# Nanobody mutations against an Allobaculum DUF4298 protein

The nanobody covered a largely helical surface of a DUF4298 domain-containing protein from Allobaculum, where aromatic side chains lay among acidic and amide groups beside a short loop.

Target sequence: MNDFERMSAKREKKMQDLEDLSSQMSQLLDALKAGQDSLSELYDWYFNGNWLADRDYEENHPLPENQSSGIFSEDGLYNLFQTLDEQCEDLRTGLNLWQKLLNPNDSK

Starting nanobody, numbered sequentially rather than by an antibody scheme: QVQLVESGGGLVQAGGSLRLACIASGRTSDIKNMAWFRQAPGKEREFVAAIILIFRREYYGESVKGRFTISRDNAKNTVYLQMNRLKPEDTAVYFCAATVPKRPSVRLPEQWDFWGQGTQVTVSS

Predicted complex (target, then binder):
Amino acid sequence: MNDFERMSAKREKKMQDLEDLSSQMSQLLDALKAGQDSLSELYDWYFNGNWLADRDYEENHPLPENQSSGIFSEDGLYNLFQTLDEQCEDLRTGLNLWQKLLNPNDSK
Amino acid sequence: QVQLVESGGGLVQAGGSLRLACIASGRTSDIKNMAWFRQAPGKEREFVAAIILIFRREYYGESVKGRFTISRDNAKNTVYLQMNRLKPEDTAVYFCAATVPKRPSVRLPEQWDFWGQGTQVTVSS
């Protein structure tokens, strides 16, 4: 394999990696849109709704064995909300760097 | 611990506005949520508004929704209650509350660990 063929193979691999990344970004965007109502519902139920009463009810009326109940752990939803908030900030920072690379005359 | 001091109460005519302030001192960096409750004579404390500080989410009691706004300053030590279009039914002692543990169900008074001494709001007809 000559040097041209070797460099062309490396560039082709980099292009394929970026195509895979583009596909992952599309899937993430779809998932973020699909999850908006779930996030809003769980936020309101936990903080403003009947979460405490529902947890107390579940203690006396346990869910079926094959039904998960992690939503009733003391800190589970709170920690998830915090993780999502941190991940959203990390994504914002990473996307700003990407936009700078793609649009070098627009970055500030 | 955490100490809370309310200010801004007073006498106002119906239709008027007041802005309450709650200044926190002590271990204020540990505060997770802050709220306003009110208590009229002979009644239980009623939830008015809450703010979840880390997530910047606000919740309101049904009787004040659209008229009252809870907010915080950038220093995160002071929470405000802007009260617009006041009614005689808003007459009460207003209490600031704070919690340090991660607490759900913020409308319930028992979910709050620290309370101010209260400030009187009187709305005349």

All structures and binding changes described here were computed, not measured in the lab.

At the start, the binder's CDR2 loop lay against target Y43, D44, F47, N48, Y78, F81 and Q82. Its CDR3 loop followed the target from Y46 to L52 and also reached Y78 and N79. Each candidate was built on the current lead, the best design up to that point.

## R57→N

Variant R57→N behaved as an improved binder in the prediction and became the current lead. The arginine had rested on target Y43 and formed a salt bridge with target D44. Asparagine kept only the Y43 contact, and binder Y59 also lost its hydrogen bond to D44. These losses did not explain the gain, but they suggested that the salt bridge was dispensable.

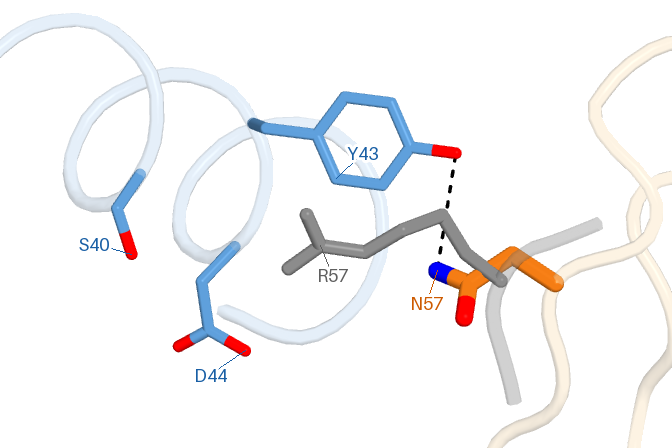
R57→N, with the old side chain in gray, the new one in orange, and target S40, Y43 and D44 in blue. The close-ups each come from a single predicted structure, whose polar contacts are dashed; only those that persist from model to model count as bonds in the text.

## S105→Q

The S105→Q variant was predicted to perform worse than the current lead and was set aside. Serine had made main-chain hydrogen bonds with target Y46 and F47 and bonded to the backbone of W51 and L52. Glutamine kept these, added a bond to the target's G49 backbone and lay against G49, N50 and L52. Binder P104 gained contact with target L52 while binder L108 lost it, so the added contacts may have come at a cost to nearby packing.

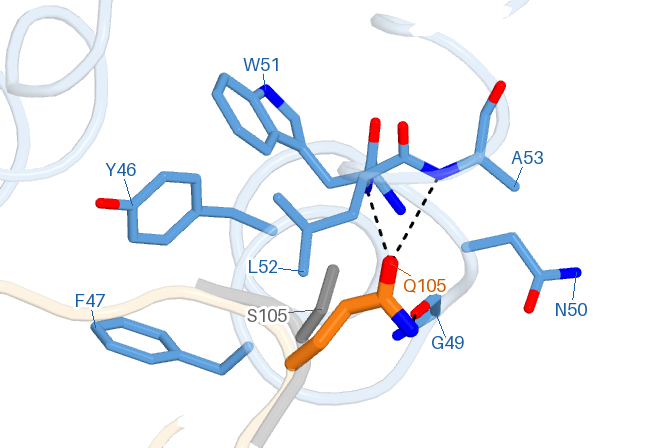
S105→Q beside target Y46, F47 and G49 to A53.

## V106→R

V106→R appeared to impair modelled binding severely and was dropped. Valine had sat against target F47, their backbones joined by a hydrogen bond. The variant could not be placed reliably, but a long, charged side chain was plausibly a poor substitute for a compact nonpolar one beside that ring.

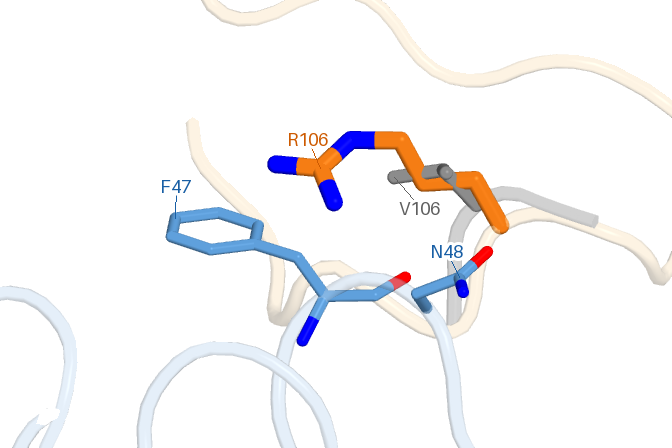
V106→R laid onto the earlier design's pose, near target F47 and N48.

## I52→V + S105→Q

With I52→V + S105→Q applied, binding was expected to weaken, and the pair was not kept. Binder I52 had touched target F47, while binder S105 had bonded to the target backbone. No dependable pose emerged to show what each mutation had done.

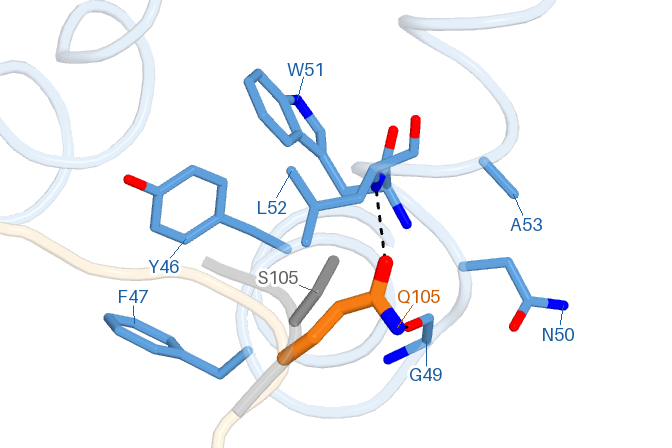
S105→Q from this pair, with target Y46, F47, W51 and L52.

## I52→V

Under I52→V alone, the computed interaction was disfavoured, and isoleucine stayed. Valine still reached target F47, so no lost partner accounted for the result. With one carbon fewer, it may have filled the space against the ring less well.

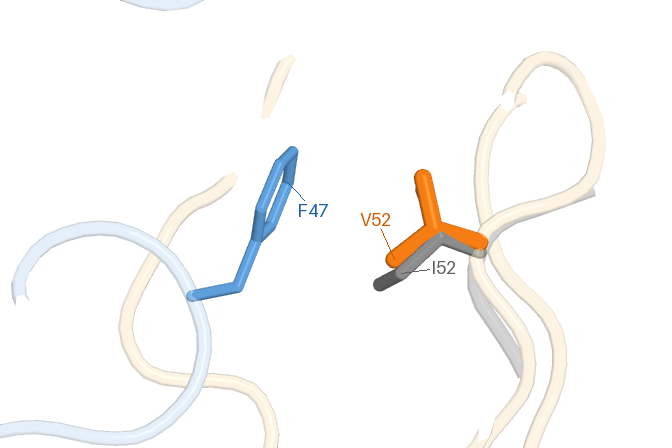
I52→V next to target F47.

## S105→Q + R107→G

The S105→Q + R107→G variant was predicted to lose affinity and was discarded. Binder R107 had lain against target N48 and hydrogen-bonded to it, near the backbone bonds of binder S105. Glycine removed that side chain and may have loosened CDR3, but the binding geometry was uncertain, and S105→Q had already fared worse alone.

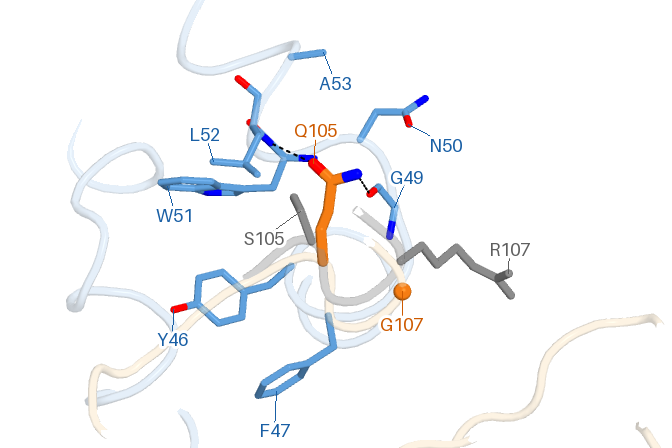
S105→Q + R107→G, with target Y46, F47 and G49 to A53.

## Y59→D + L108→N

Variant Y59→D + L108→N behaved as a badly compromised binder in the model, leaving the current lead unchanged. Binder Y59 had covered target F47 and N48, and binder L108 had met target L52. The new contacts could not be established. Both mutations removed nonpolar surface, and aspartate may have been repelled by target D44, though their effects could not be separated.

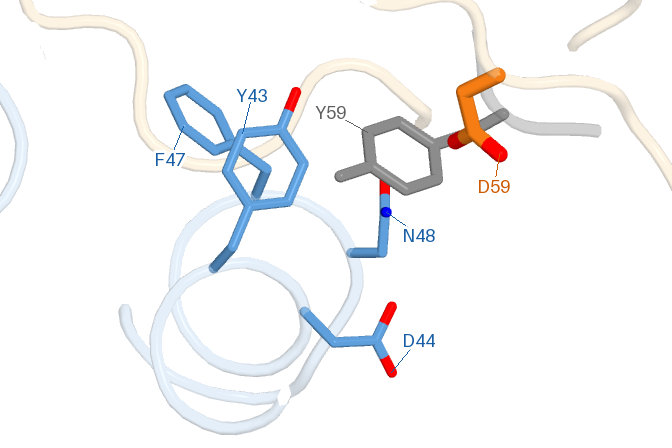
Y59→D near target Y43, D44, F47 and N48.

## F55→Y

The F55→Y variant performed worse than the current lead in the calculation and was not retained. Phenylalanine had nestled among target Y43, F47, F81, Q82 and D85. The variant gave no trustworthy placement, but the added hydroxyl may have been hard to accommodate among those rings.

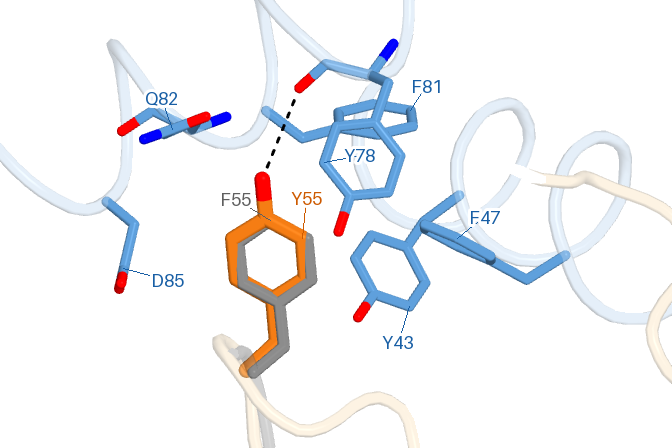
F55→Y among target Y43, F47, Y78, F81, Q82 and D85.

## P104→F

P104→F appeared to impair predicted binding greatly, so proline remained. It had rested against the rings of target Y46 and W51, whereas the variant's position was unresolved. Phenylalanine was possibly too bulky, or lacked the backbone restraint with which proline shaped CDR3.

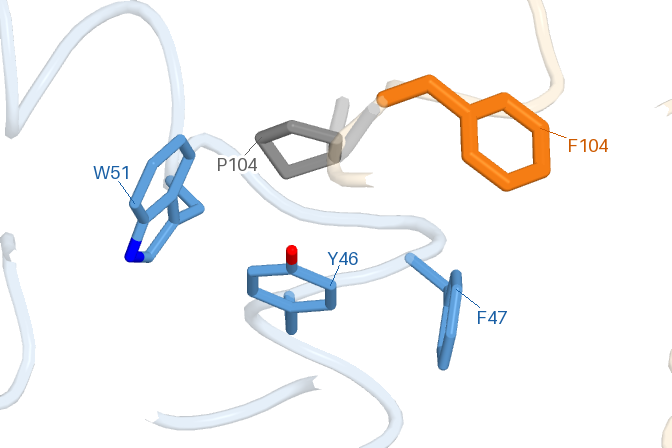
P104→F beside target Y46, F47 and W51.

## K102→M

When K102→M was applied, the modelled interaction weakened, and the mutation was dropped. Lysine had run along target D75 and Y78 and hydrogen-bonded to N79. Methionine offered similar reach without the charged, hydrogen-bonding tip. That was a likely cause, although no reliable complex was available to support it.

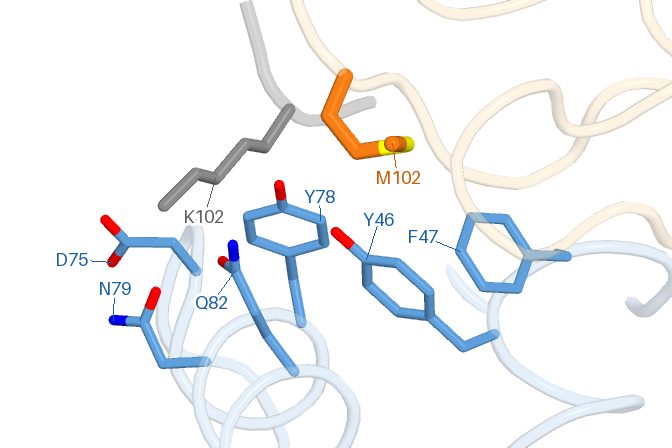
K102→M with target D75, Y78, N79 and Q82.

## S105→L

Under S105→L, interaction with the target was predicted to be disfavoured, and the current lead stood. Leucine kept the main-chain bonds with target Y46 and F47 and touched L52, but lost serine's bonds to the W51 and L52 backbone. Binder K102 gained a hydrogen bond to target Q82. As with glutamine, binder L108 lost contact with target L52, hinting that larger side chains at 105 competed for that space.

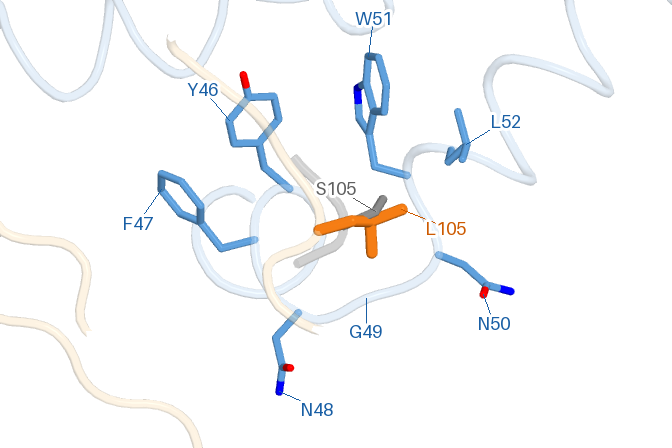
S105→L along target Y46 to L52.

## L53→D + S105→Q

The L53→D + S105→Q variant made a large gain in predicted affinity and became the current lead. Binder L53 had made no consistent contact, whereas aspartate hydrogen-bonded to target Y78. Binder Q105 kept serine's bonds, added others to the backbone of target G49 and A53, and lay against G49, N50 and L52.

CDR2 also settled differently. Binder I52 reached target Y43, and binder I54 gained a backbone hydrogen bond to Y43 and contact with Y78. Binder F55 left target F47, F81 and Q82. Since S105→Q alone had fared worse on the same lead, adding L53→D made the difference, perhaps by reseating CDR2. Whether it needed the glutamine was not tested.

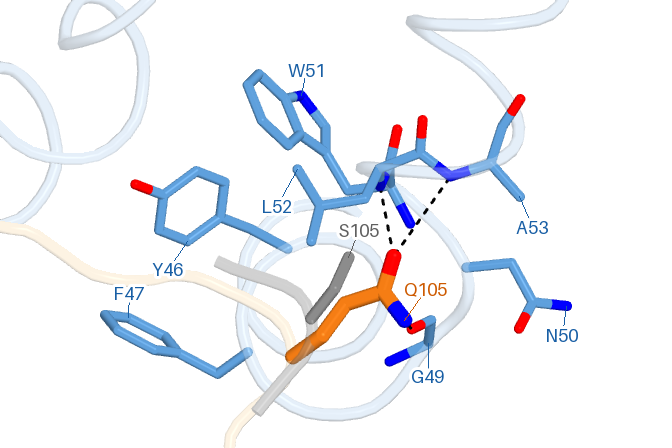
S105→Q from this pair, beside target Y46, F47 and G49 to A53.

## F55→L

Variant F55→L behaved as a poorer binder in the prediction and was set aside. In its new position, phenylalanine had touched target L39, Y43, L84, D85 and C88. Leucine kept Y43 and D85, including the backbone hydrogen bond to D85, and gained F81, but lost L39, L84 and C88. The smaller side chain apparently could not span that mostly nonpolar patch.

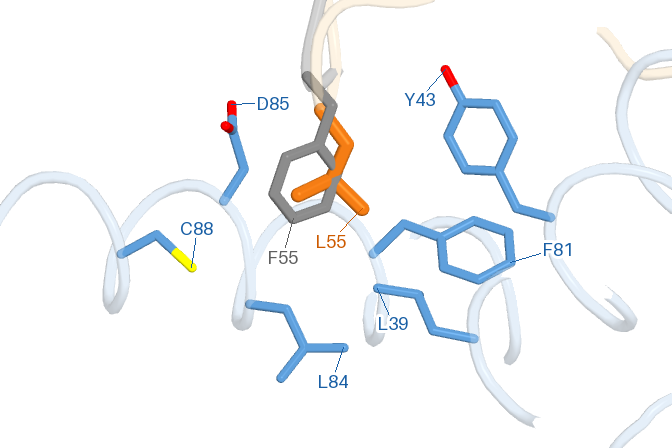
F55→L among target L39, Y43, F81, L84, D85 and C88.

## R56→Y + R103→Y

The R56→Y + R103→Y variant was computed to perform far worse than the current lead, so both arginines stayed. Binder R56 had formed a salt bridge with target D85, while binder R103 had only grazed target Y46, F47 and Y78. Neither tyrosine held a lasting contact. Binder K102 also lost target D75, and binder Q105 lost its bonds to target W51 and A53. Removing positive charge near acidic residues may have hurt, but neither mutation was tried alone.

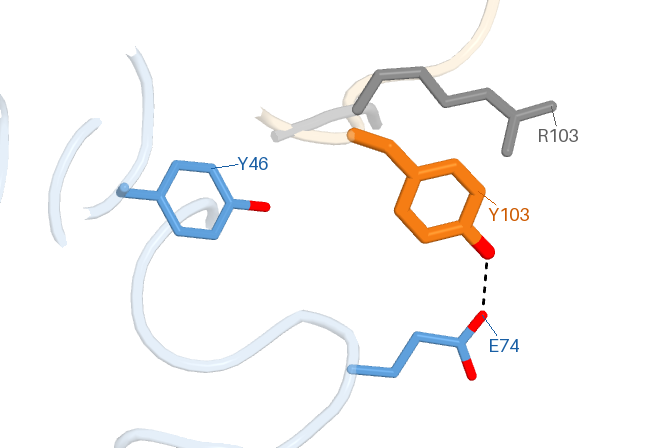
R103→Y with target Y46 and E74.

## Y59→G

Y59→G appeared to impair modelled binding sharply and was discarded. Tyrosine had lain against target Y43 and N48 and, in this lead, hydrogen-bonded to D44. Glycine maintained none of these contacts. Binder Q105 also lost contact with target N50 and its bonds to W51 and L52, suggesting that the ring helped to seat CDR3.

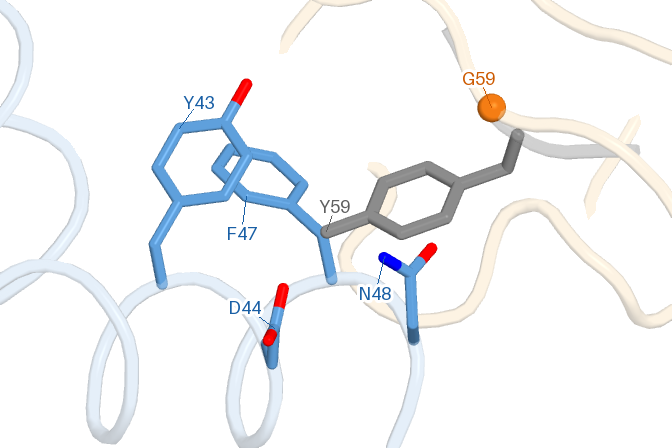
Y59→G near target Y43, D44, F47 and N48.

## N57→V

With N57→V applied, binding was expected to strengthen, and the mutation was carried forward. Both side chains touched target Y43, so the contacts alone did not explain the gain. The progression from arginine through asparagine to valine suggested that a compact, nonpolar group best suited that ring.

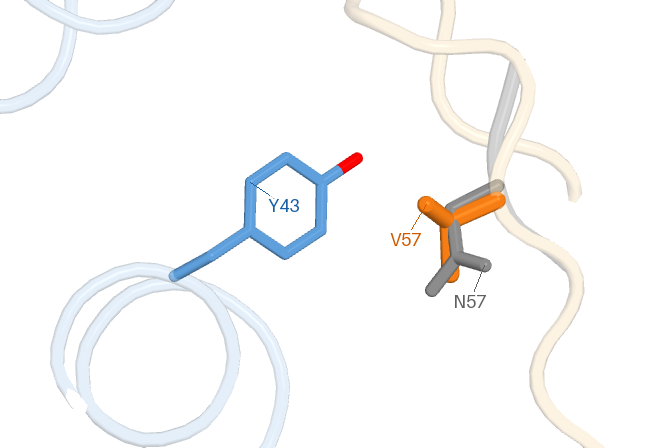
N57→V beside target Y43.

## L53→D + R57→V + S105→Q

The best design overall carried these three mutations. It was predicted to bind far better than the starting nanobody, and its interface was modelled with confidence.

Final sequence: QVQLVESGGGLVQAGGSLRLACIASGRTSDIKNMAWFRQAPGKEREFVAAIIDIFRVEYYGESVKGRFTISRDNAKNTVYLQMNRLKPEDTAVYFCAATVPKRPQVRLPEQWDFWGQGTQVTVSS

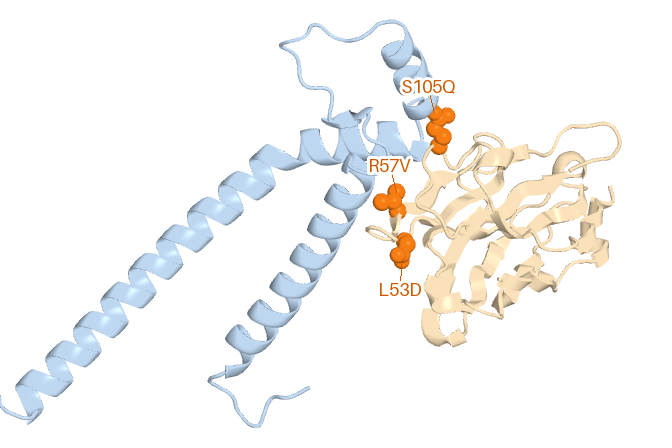
The final complex, with the target in pale blue, the binder in pale orange and the side chains of L53→D, R57→V and S105→Q as orange spheres.

## What the predictions favoured

In CDR2, the predictions favoured nonpolar packing around target Y43, supplied by binder I52, I54, F55, V57 and Y59. Isoleucine did better than valine at 52, phenylalanine better than tyrosine or leucine at 55, and valine better than the polar residues tried at 57. Aspartate at binder position 53 was favoured alongside Q105, so the two were best kept together.

In CDR3, the favoured arrangement had binder K102 bonding to target N79, binder P104 against target Y46 and W51, and binder R107 on target N48. Binder positions 105 and 106 paired with the target's main chain at Y46 and F47, with a compact valine at 106.

The predictions argued most strongly against V106→R, P104→F and Y59→G, and against the pairs Y59→D + L108→N and R56→Y + R103→Y. They also disfavoured removing the charged tip of binder K102 or enlarging binder S105 on its own, even when that added hydrogen bonds.